An arginine on one helix of the target, an ABM domain-containing protein from Bradyrhizobium, offers a binder three kinds of contact: a positive charge, a long aliphatic stem and an accessible backbone. Beside it lie a short loop and the edge of a β-strand. The binder set against this site is a nanobody of 123 residues.

Target sequence: MNVYVSVTGFRPHRGITRLVRFWWHTLRAVRQARAASGNLRVALRPVNGIYHTLTVWTDEASMRAYVKSGAHRRAMIGFRDLGAGKTLGFVSDAEPSWDIAYARWQREARDV

Starting nanobody: QWQLVESGGGLVQAGGSLRLSCTASGFTSIPNLMGWYRQTAGNEREWVAFIRISGSTRYADSVKGRFTISRDNAKNTVYLQMNSLKPEDTAVYYCAAKQFIFTLGILEDYYYWGQGTPVTVSS

Predicted structure:
């Protein structure tokens, strides 16, 4: 059984208000992802001012349902003026390590 | 820290049943997700079934309708009832539990693994 992997990098704009809003949305989105049907893993790590979120899912449909609902949907609306992001989704035959997912994101991610 | 002890593996004929158990100990809180992975020779571990603290379950397509996962939160134990076993189900079955790690700007689900329990399904 393959897994579906989503890797996002997001650079928040400067400003304390924007940073507080970014973390408020991000923490709520992380909590909902961890509880979402089909979620296998969530990780978030900063690299050079970019916050990278790795999520692993049992299938792509589960990831897409999460993206369209709850805190993630509200975050997407709010993120329009909070910063800039790039995302990558792919099918994998195993749960990738952080290093593998990050390297693929660097090569292949597209603007959100 | 986390200890996961599996039991219930063994040899069974095709069409038979086995019940795997996994008891979690050494924890301060109940894991949000516990489940089972399996590994066949020459392949990566693959998820089989998992159950959340809420009671929500998911199954791999290859086992859906044949396997049932359940959880006893009082005993910190997760069970996998495997019915209608096929030779293709032959694997080492690993119990897994997720712990959320939150440190200095890093948020990460970390998996703890049992030692594995072999299951052999003969034709």

Residues are numbered sequentially along each chain, not by an antibody scheme. All structures and changes in binding described here are computed, not measured. Each round alters the best design so far, called the parent.

Round 1 puts arginine in place of Phe50 and methionine in place of Arg58, both in CDR2. Phe50 rests on target Gly38, Leu40 and Thr58, while Arg58 hydrogen-bonds to target Ser37, Thr58 and Ser62 and pairs with Asp59. Predicted binding drops. No reliable pose emerges; burying a charge and dismantling a polar network are both plausible causes.

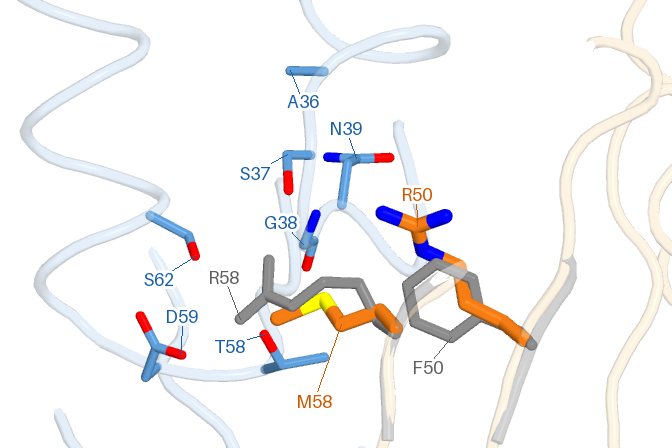
Arginine in place of Phe50 and methionine in place of Arg58, overlaid on the parent's pose near target Ser37, Thr58 and Asp59, with old side chains gray, new ones orange and target residues blue. Here and below, any dashes link polar atoms that lie close in one sampled model; the text follows the consensus of the predictions, so the two can differ.

Round 2 tries isoleucine in place of Phe100, a CDR3 residue lying against target Val30 and Arg34, the helical arginine. The variant is predicted to be far looser than the parent. It cannot be placed with confidence, but branching so near the backbone may disturb the loop.

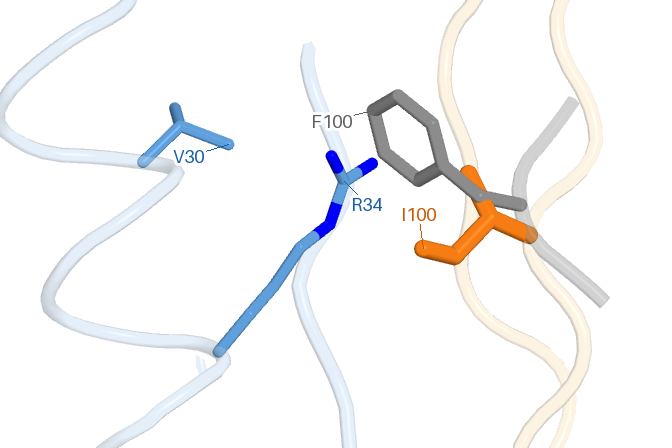
Isoleucine in place of Phe100, beside target Val30 and Arg34.

Round 3 tests leucine in place of Phe100, against the same two target residues. This strengthens the modelled association, and the variant becomes the parent. Leu100 touches only Arg34; elsewhere, binder Lys98 gains a hydrogen bond to the target's Leu40 backbone, and binder Leu107 loses its packing against target Leu44. Leucine branches farther out than its isomer isoleucine, which suggests that shape matters more here than hydrophobicity.

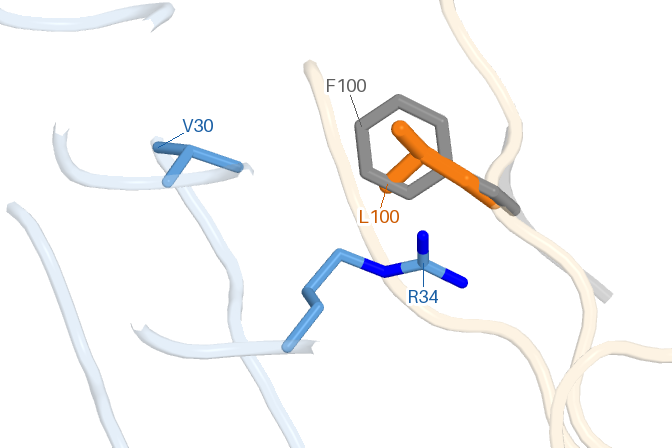
Leucine in place of Phe100, beside target Val30 and Arg34.

Round 4 combines lysine in place of Arg52, in CDR2, with proline in place of Gly105, in CDR3. Arg52 hydrogen-bonds to the target backbone at Arg34, Ala36 and Asn39, whereas Gly105 only grazes target Leu44 and Pro46. Modelled in complex, the variant is seemingly a much stronger binder, and both substitutions are kept. Lys52 preserves those bonds, Pro105 settles against Pro46, and binder Arg58 and Leu104 gain packing against target Ser37 and Trp23, respectively. Proline may stiffen the loop, although neither substitution can be credited alone.

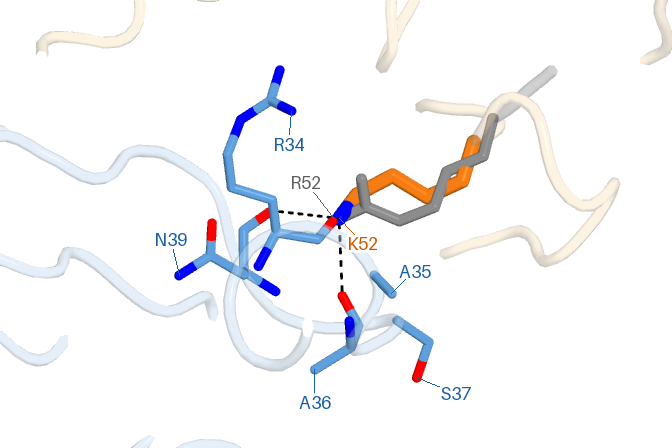
Lysine in place of Arg52, near target Arg34, Ala36 and Asn39.

Round 5 introduces tyrosine in place of Leu107, a CDR3 residue that touches target Val30 and shares a backbone hydrogen bond with target Leu44. Computed binding falls. Tyrosine keeps both contacts and reaches target Leu27 and Arg34, but binder Leu100 loses touch with Arg34, so the ring may be crowding its neighbor.

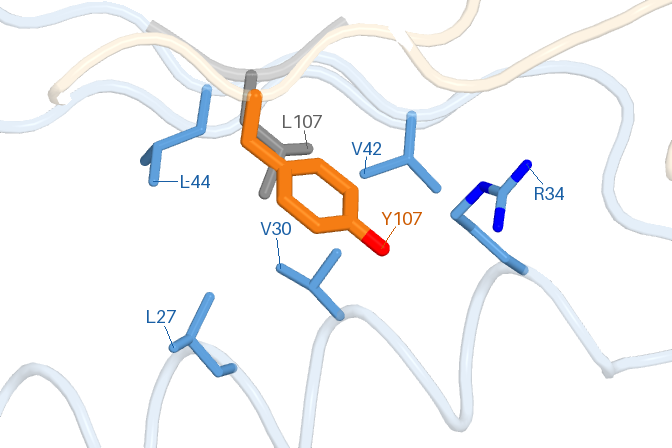
Tyrosine in place of Leu107, among target Leu27, Val30, Arg34 and Leu44.

Round 6 puts glutamine in place of Asp109. This CDR3 aspartate lies against target Arg34 and Arg41, forms a salt bridge with Arg34, and bonds to the target's Val42 backbone through both main chain and side chain. The prediction is a far looser complex. Of these contacts, glutamine retains only a hydrogen bond to Val42, and new binder contacts with target Glu95 do not compensate. A short, negative side chain probably suits the space between the arginines.

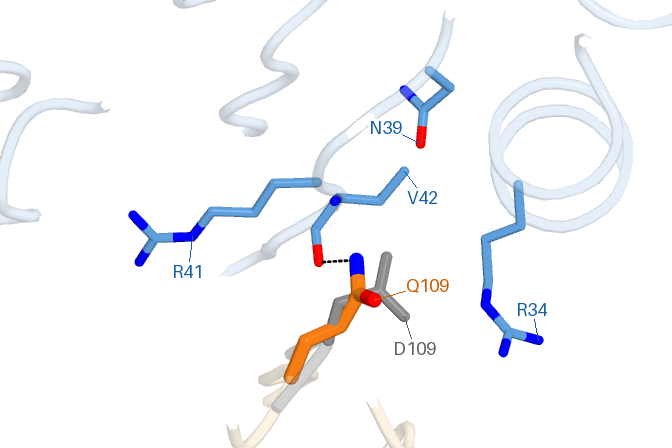
Glutamine in place of Asp109, near target Arg34, Arg41 and Val42.

Round 7 pairs tyrosine in place of Lys52 with phenylalanine in place of Lys98, in CDR3. Both lysines donate hydrogen bonds to the target backbone, the first at Arg34, Ala36 and Asn39, the second at Leu40. Relative to the parent, the pair greatly weakens the predicted association. The pose is uncertain, but bulky rings presumably cannot stand in for flexible, charged donors.

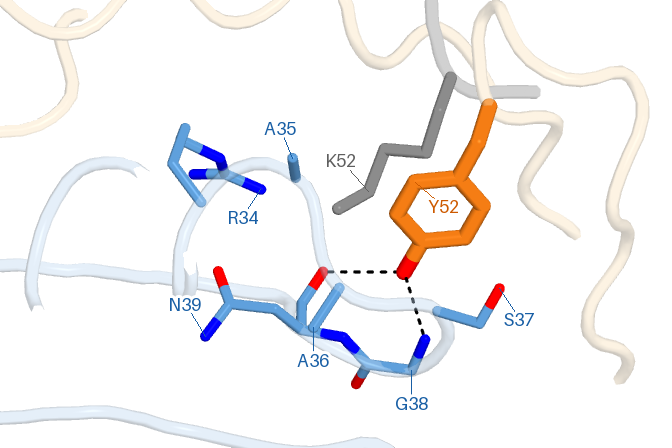
Tyrosine in place of Lys52, along target Arg34 to Asn39.

Round 8 tries histidine in place of Leu107, the side chain resting on target Val30. In the model, this variant appears to be a weaker binder. The backbone bond survives, but histidine touches target Leu27 instead of Val30, and binder Leu104 leaves target Trp23. A polar ring seems a poor match for this aliphatic patch.

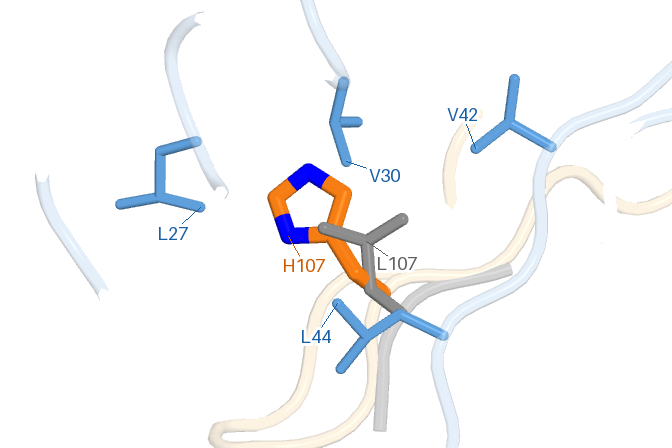
Histidine in place of Leu107, among target Leu27, Val30 and Leu44.

Round 9 combines aspartate in place of Asn32, in CDR1, with arginine in place of Glu108, in CDR3. Asn32 touches target Arg34; Glu108 forms salt bridges with target Arg41 and Arg45 and rests on Ala43. Predicted binding stays about level, and the parent is retained. Asp32 gains a salt bridge to Arg34, while Arg108 keeps only the Ala43 contact. Either gain and loss cancel, or these charge pairs contribute little.

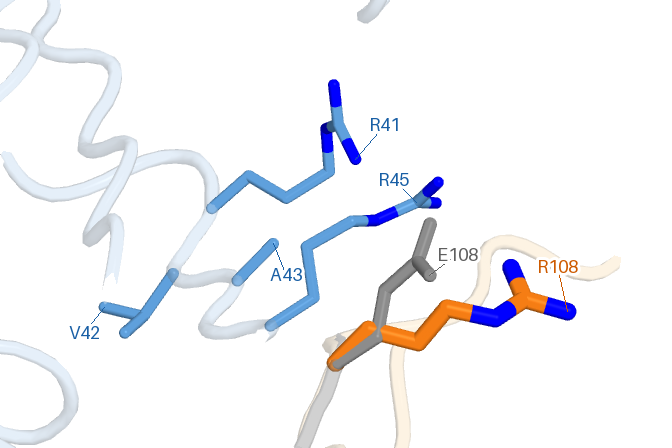
Arginine in place of Glu108, near target Arg41, Ala43 and Arg45.

Round 10 tests valine in place of Ile106, which leans from CDR3 onto target Arg45. In computed binding it is probably indistinguishable from the parent, and it is not kept. Valine only brushes target Leu44, Arg45 and Pro46, suggesting that the lost packing is worth little.

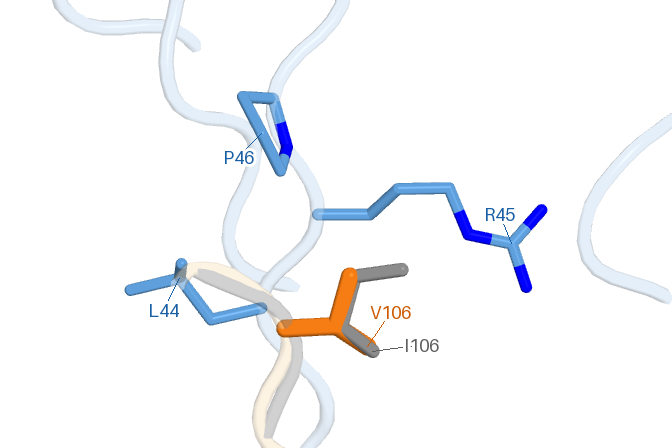
Valine in place of Ile106, beside target Leu44, Arg45 and Pro46.

Round 11 brings leucine in place of Phe102 and serine in place of Leu107, both in CDR3. Phe102 skims target Trp23 and Leu27, while Leu107 contacts target Val30. Together they sharply weaken the modelled association. Leu102 hardly reaches Leu27, and Ser107 bonds to and touches target Leu44 but leaves Val30. Lost hydrophobic cover at 107 is a likely cause, though the two effects cannot be separated.

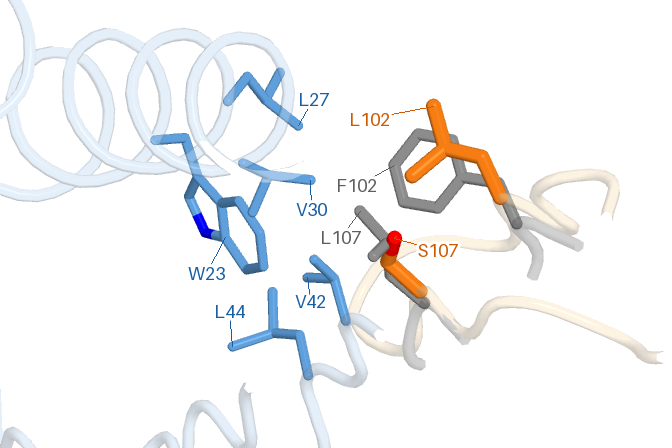
Leucine in place of Phe102 and serine in place of Leu107, near target Trp23, Leu27, Val30 and Leu44.

Round 12 puts proline in place of Leu100, which lies on target Arg34. The modelled variant is seemingly a weaker binder. Proline still touches Arg34, but binder Asn32 and Glu108 lose packing as other contacts form. Like isoleucine, it may constrain the backbone unfavorably here.

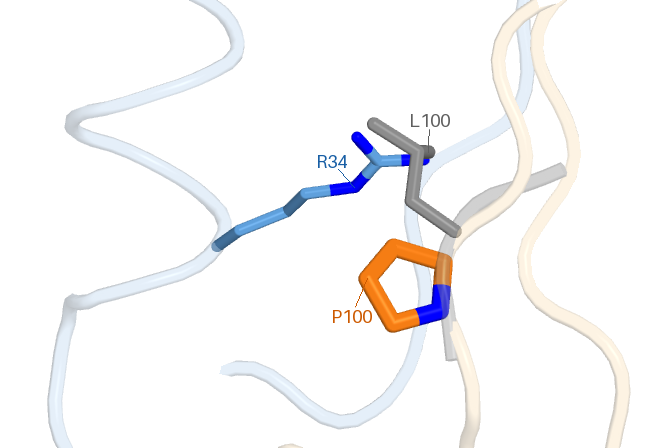
Proline in place of Leu100, beside target Arg34.

Round 13 tries arginine in place of Lys98, which bonds to the target's Leu40 backbone and sits near the like charge of Arg34. Predicted binding rises, and this design becomes the parent. Arg98 bonds to the backbone of target Arg34, Asn39 and Leu40 and to the Asn39 side chain, and also lies against Leu40. The added hydrogen bonds of its broad guanidinium group probably explain the gain, since the like charge remains close.

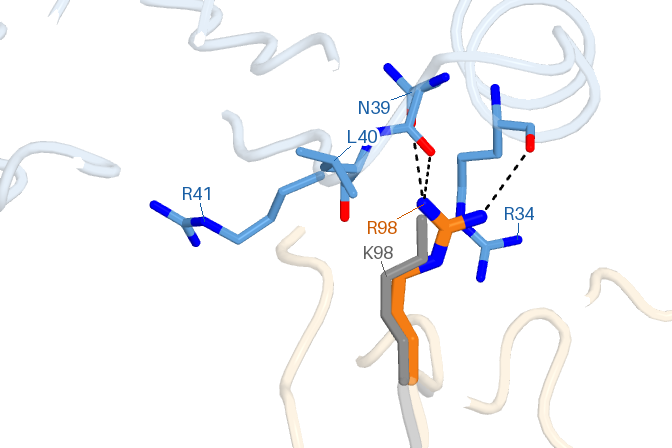
Arginine in place of Lys98, near target Arg34, Asn39 and Leu40.

Round 14 introduces tyrosine in place of Asn32, the CDR1 contact with target Arg34. The variant is expected to be far looser than the parent. Tyrosine touches target Arg34 and Ala35, and CDR3 gains packing too, so the contacts do not explain the result.

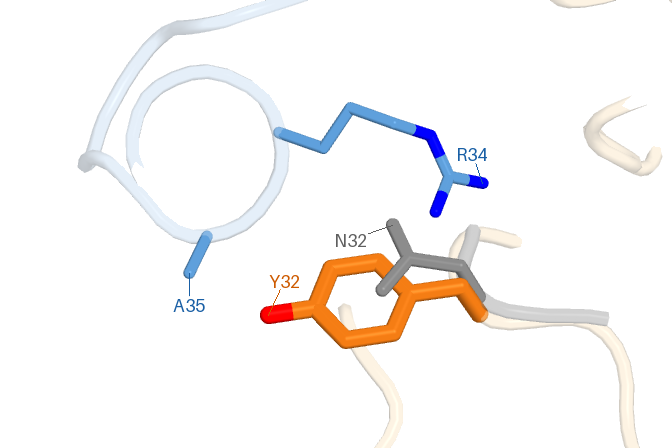
Tyrosine in place of Asn32, beside target Arg34 and Ala35.

Round 15 tests aspartate in place of Asn32 alone, at that same contact. It leaves the computed association essentially unaltered and is not adopted. A salt bridge to target Arg34 replaces the packing, perhaps only repaying the cost of desolvating the charge. Although the parent differs, this hints that round 9 concealed no large loss at Glu108.

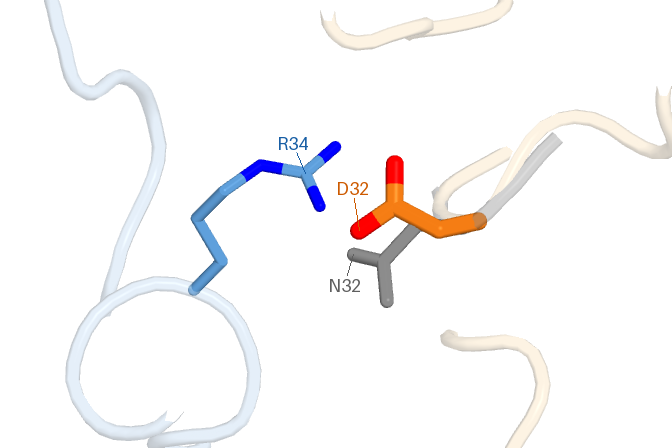
Aspartate in place of Asn32, beside target Arg34.

Round 16 puts isoleucine in place of Ser56, a CDR2 residue scarcely in contact with target Ser37. As modelled, the variant seems no different as a binder, and the parent stands. Ile56 gains packing against Ser37 as binder Arg58 loses it, apparently an even trade.

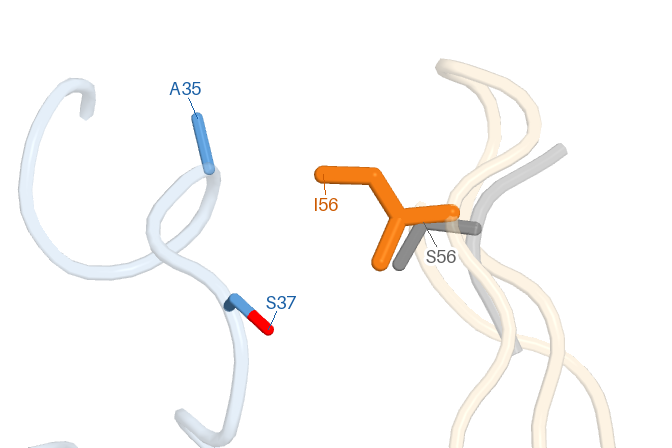
Isoleucine in place of Ser56, near target Ala35 and Ser37.

Round 17 returns to valine in place of Ile106, the residue against target Arg45, now in the parent carrying Arg98. Predicted binding again stays about level, and isoleucine remains. This time valine keeps the Arg45 contact, so the extra carbon seems to matter little either way.

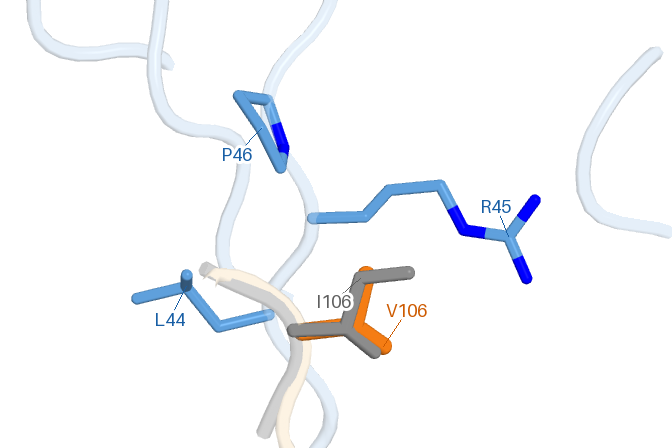
Valine in place of Ile106, with target Leu44, Arg45 and Pro46.

The best design is that of round 13, predicted to bind far better than the starting nanobody, with a confidently modelled interface. It carries lysine in place of Arg52, arginine in place of Lys98, leucine in place of Phe100 and proline in place of Gly105.

Final sequence: QWQLVESGGGLVQAGGSLRLSCTASGFTSIPNLMGWYRQTAGNEREWVAFIKISGSTRYADSVKGRFTISRDNAKNTVYLQMNSLKPEDTAVYYCAARQLIFTLPILEDYYYWGQGTPVTVSS

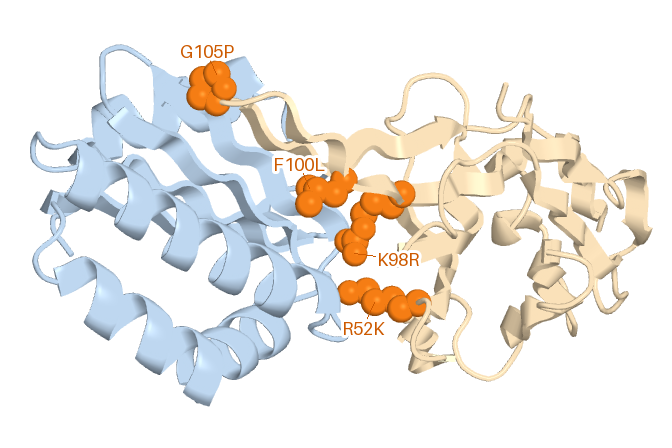
The final complex, with the target pale blue, the binder pale orange and side chains that differ from the start as orange spheres.

The predictions favor a binder that surrounds target Arg34 and satisfies the backbone beyond it. That means aspartate at binder position 109, leucine at 100, and long, positive hydrogen-bond donors at 52 and 98, with arginine preferred at 98. Positions 107 and 109 pair with the target strand through their backbones, and leucine at 107 suits the adjoining hydrophobic patch. Lys52 and Pro105 are favored as a pair, as is retaining Phe50 and Arg58. Positions 56 and 106, and probably 108, allow some latitude.

The predictions disfavor isoleucine or proline at 100, rings at 107, tyrosine at 32 and glutamine at 109, as well as aromatics at 52 and 98 together, and serine at 107 combined with leucine at 102. At this site they appear to reward fit and backbone hydrogen bonding more than added bulk or an extra salt bridge.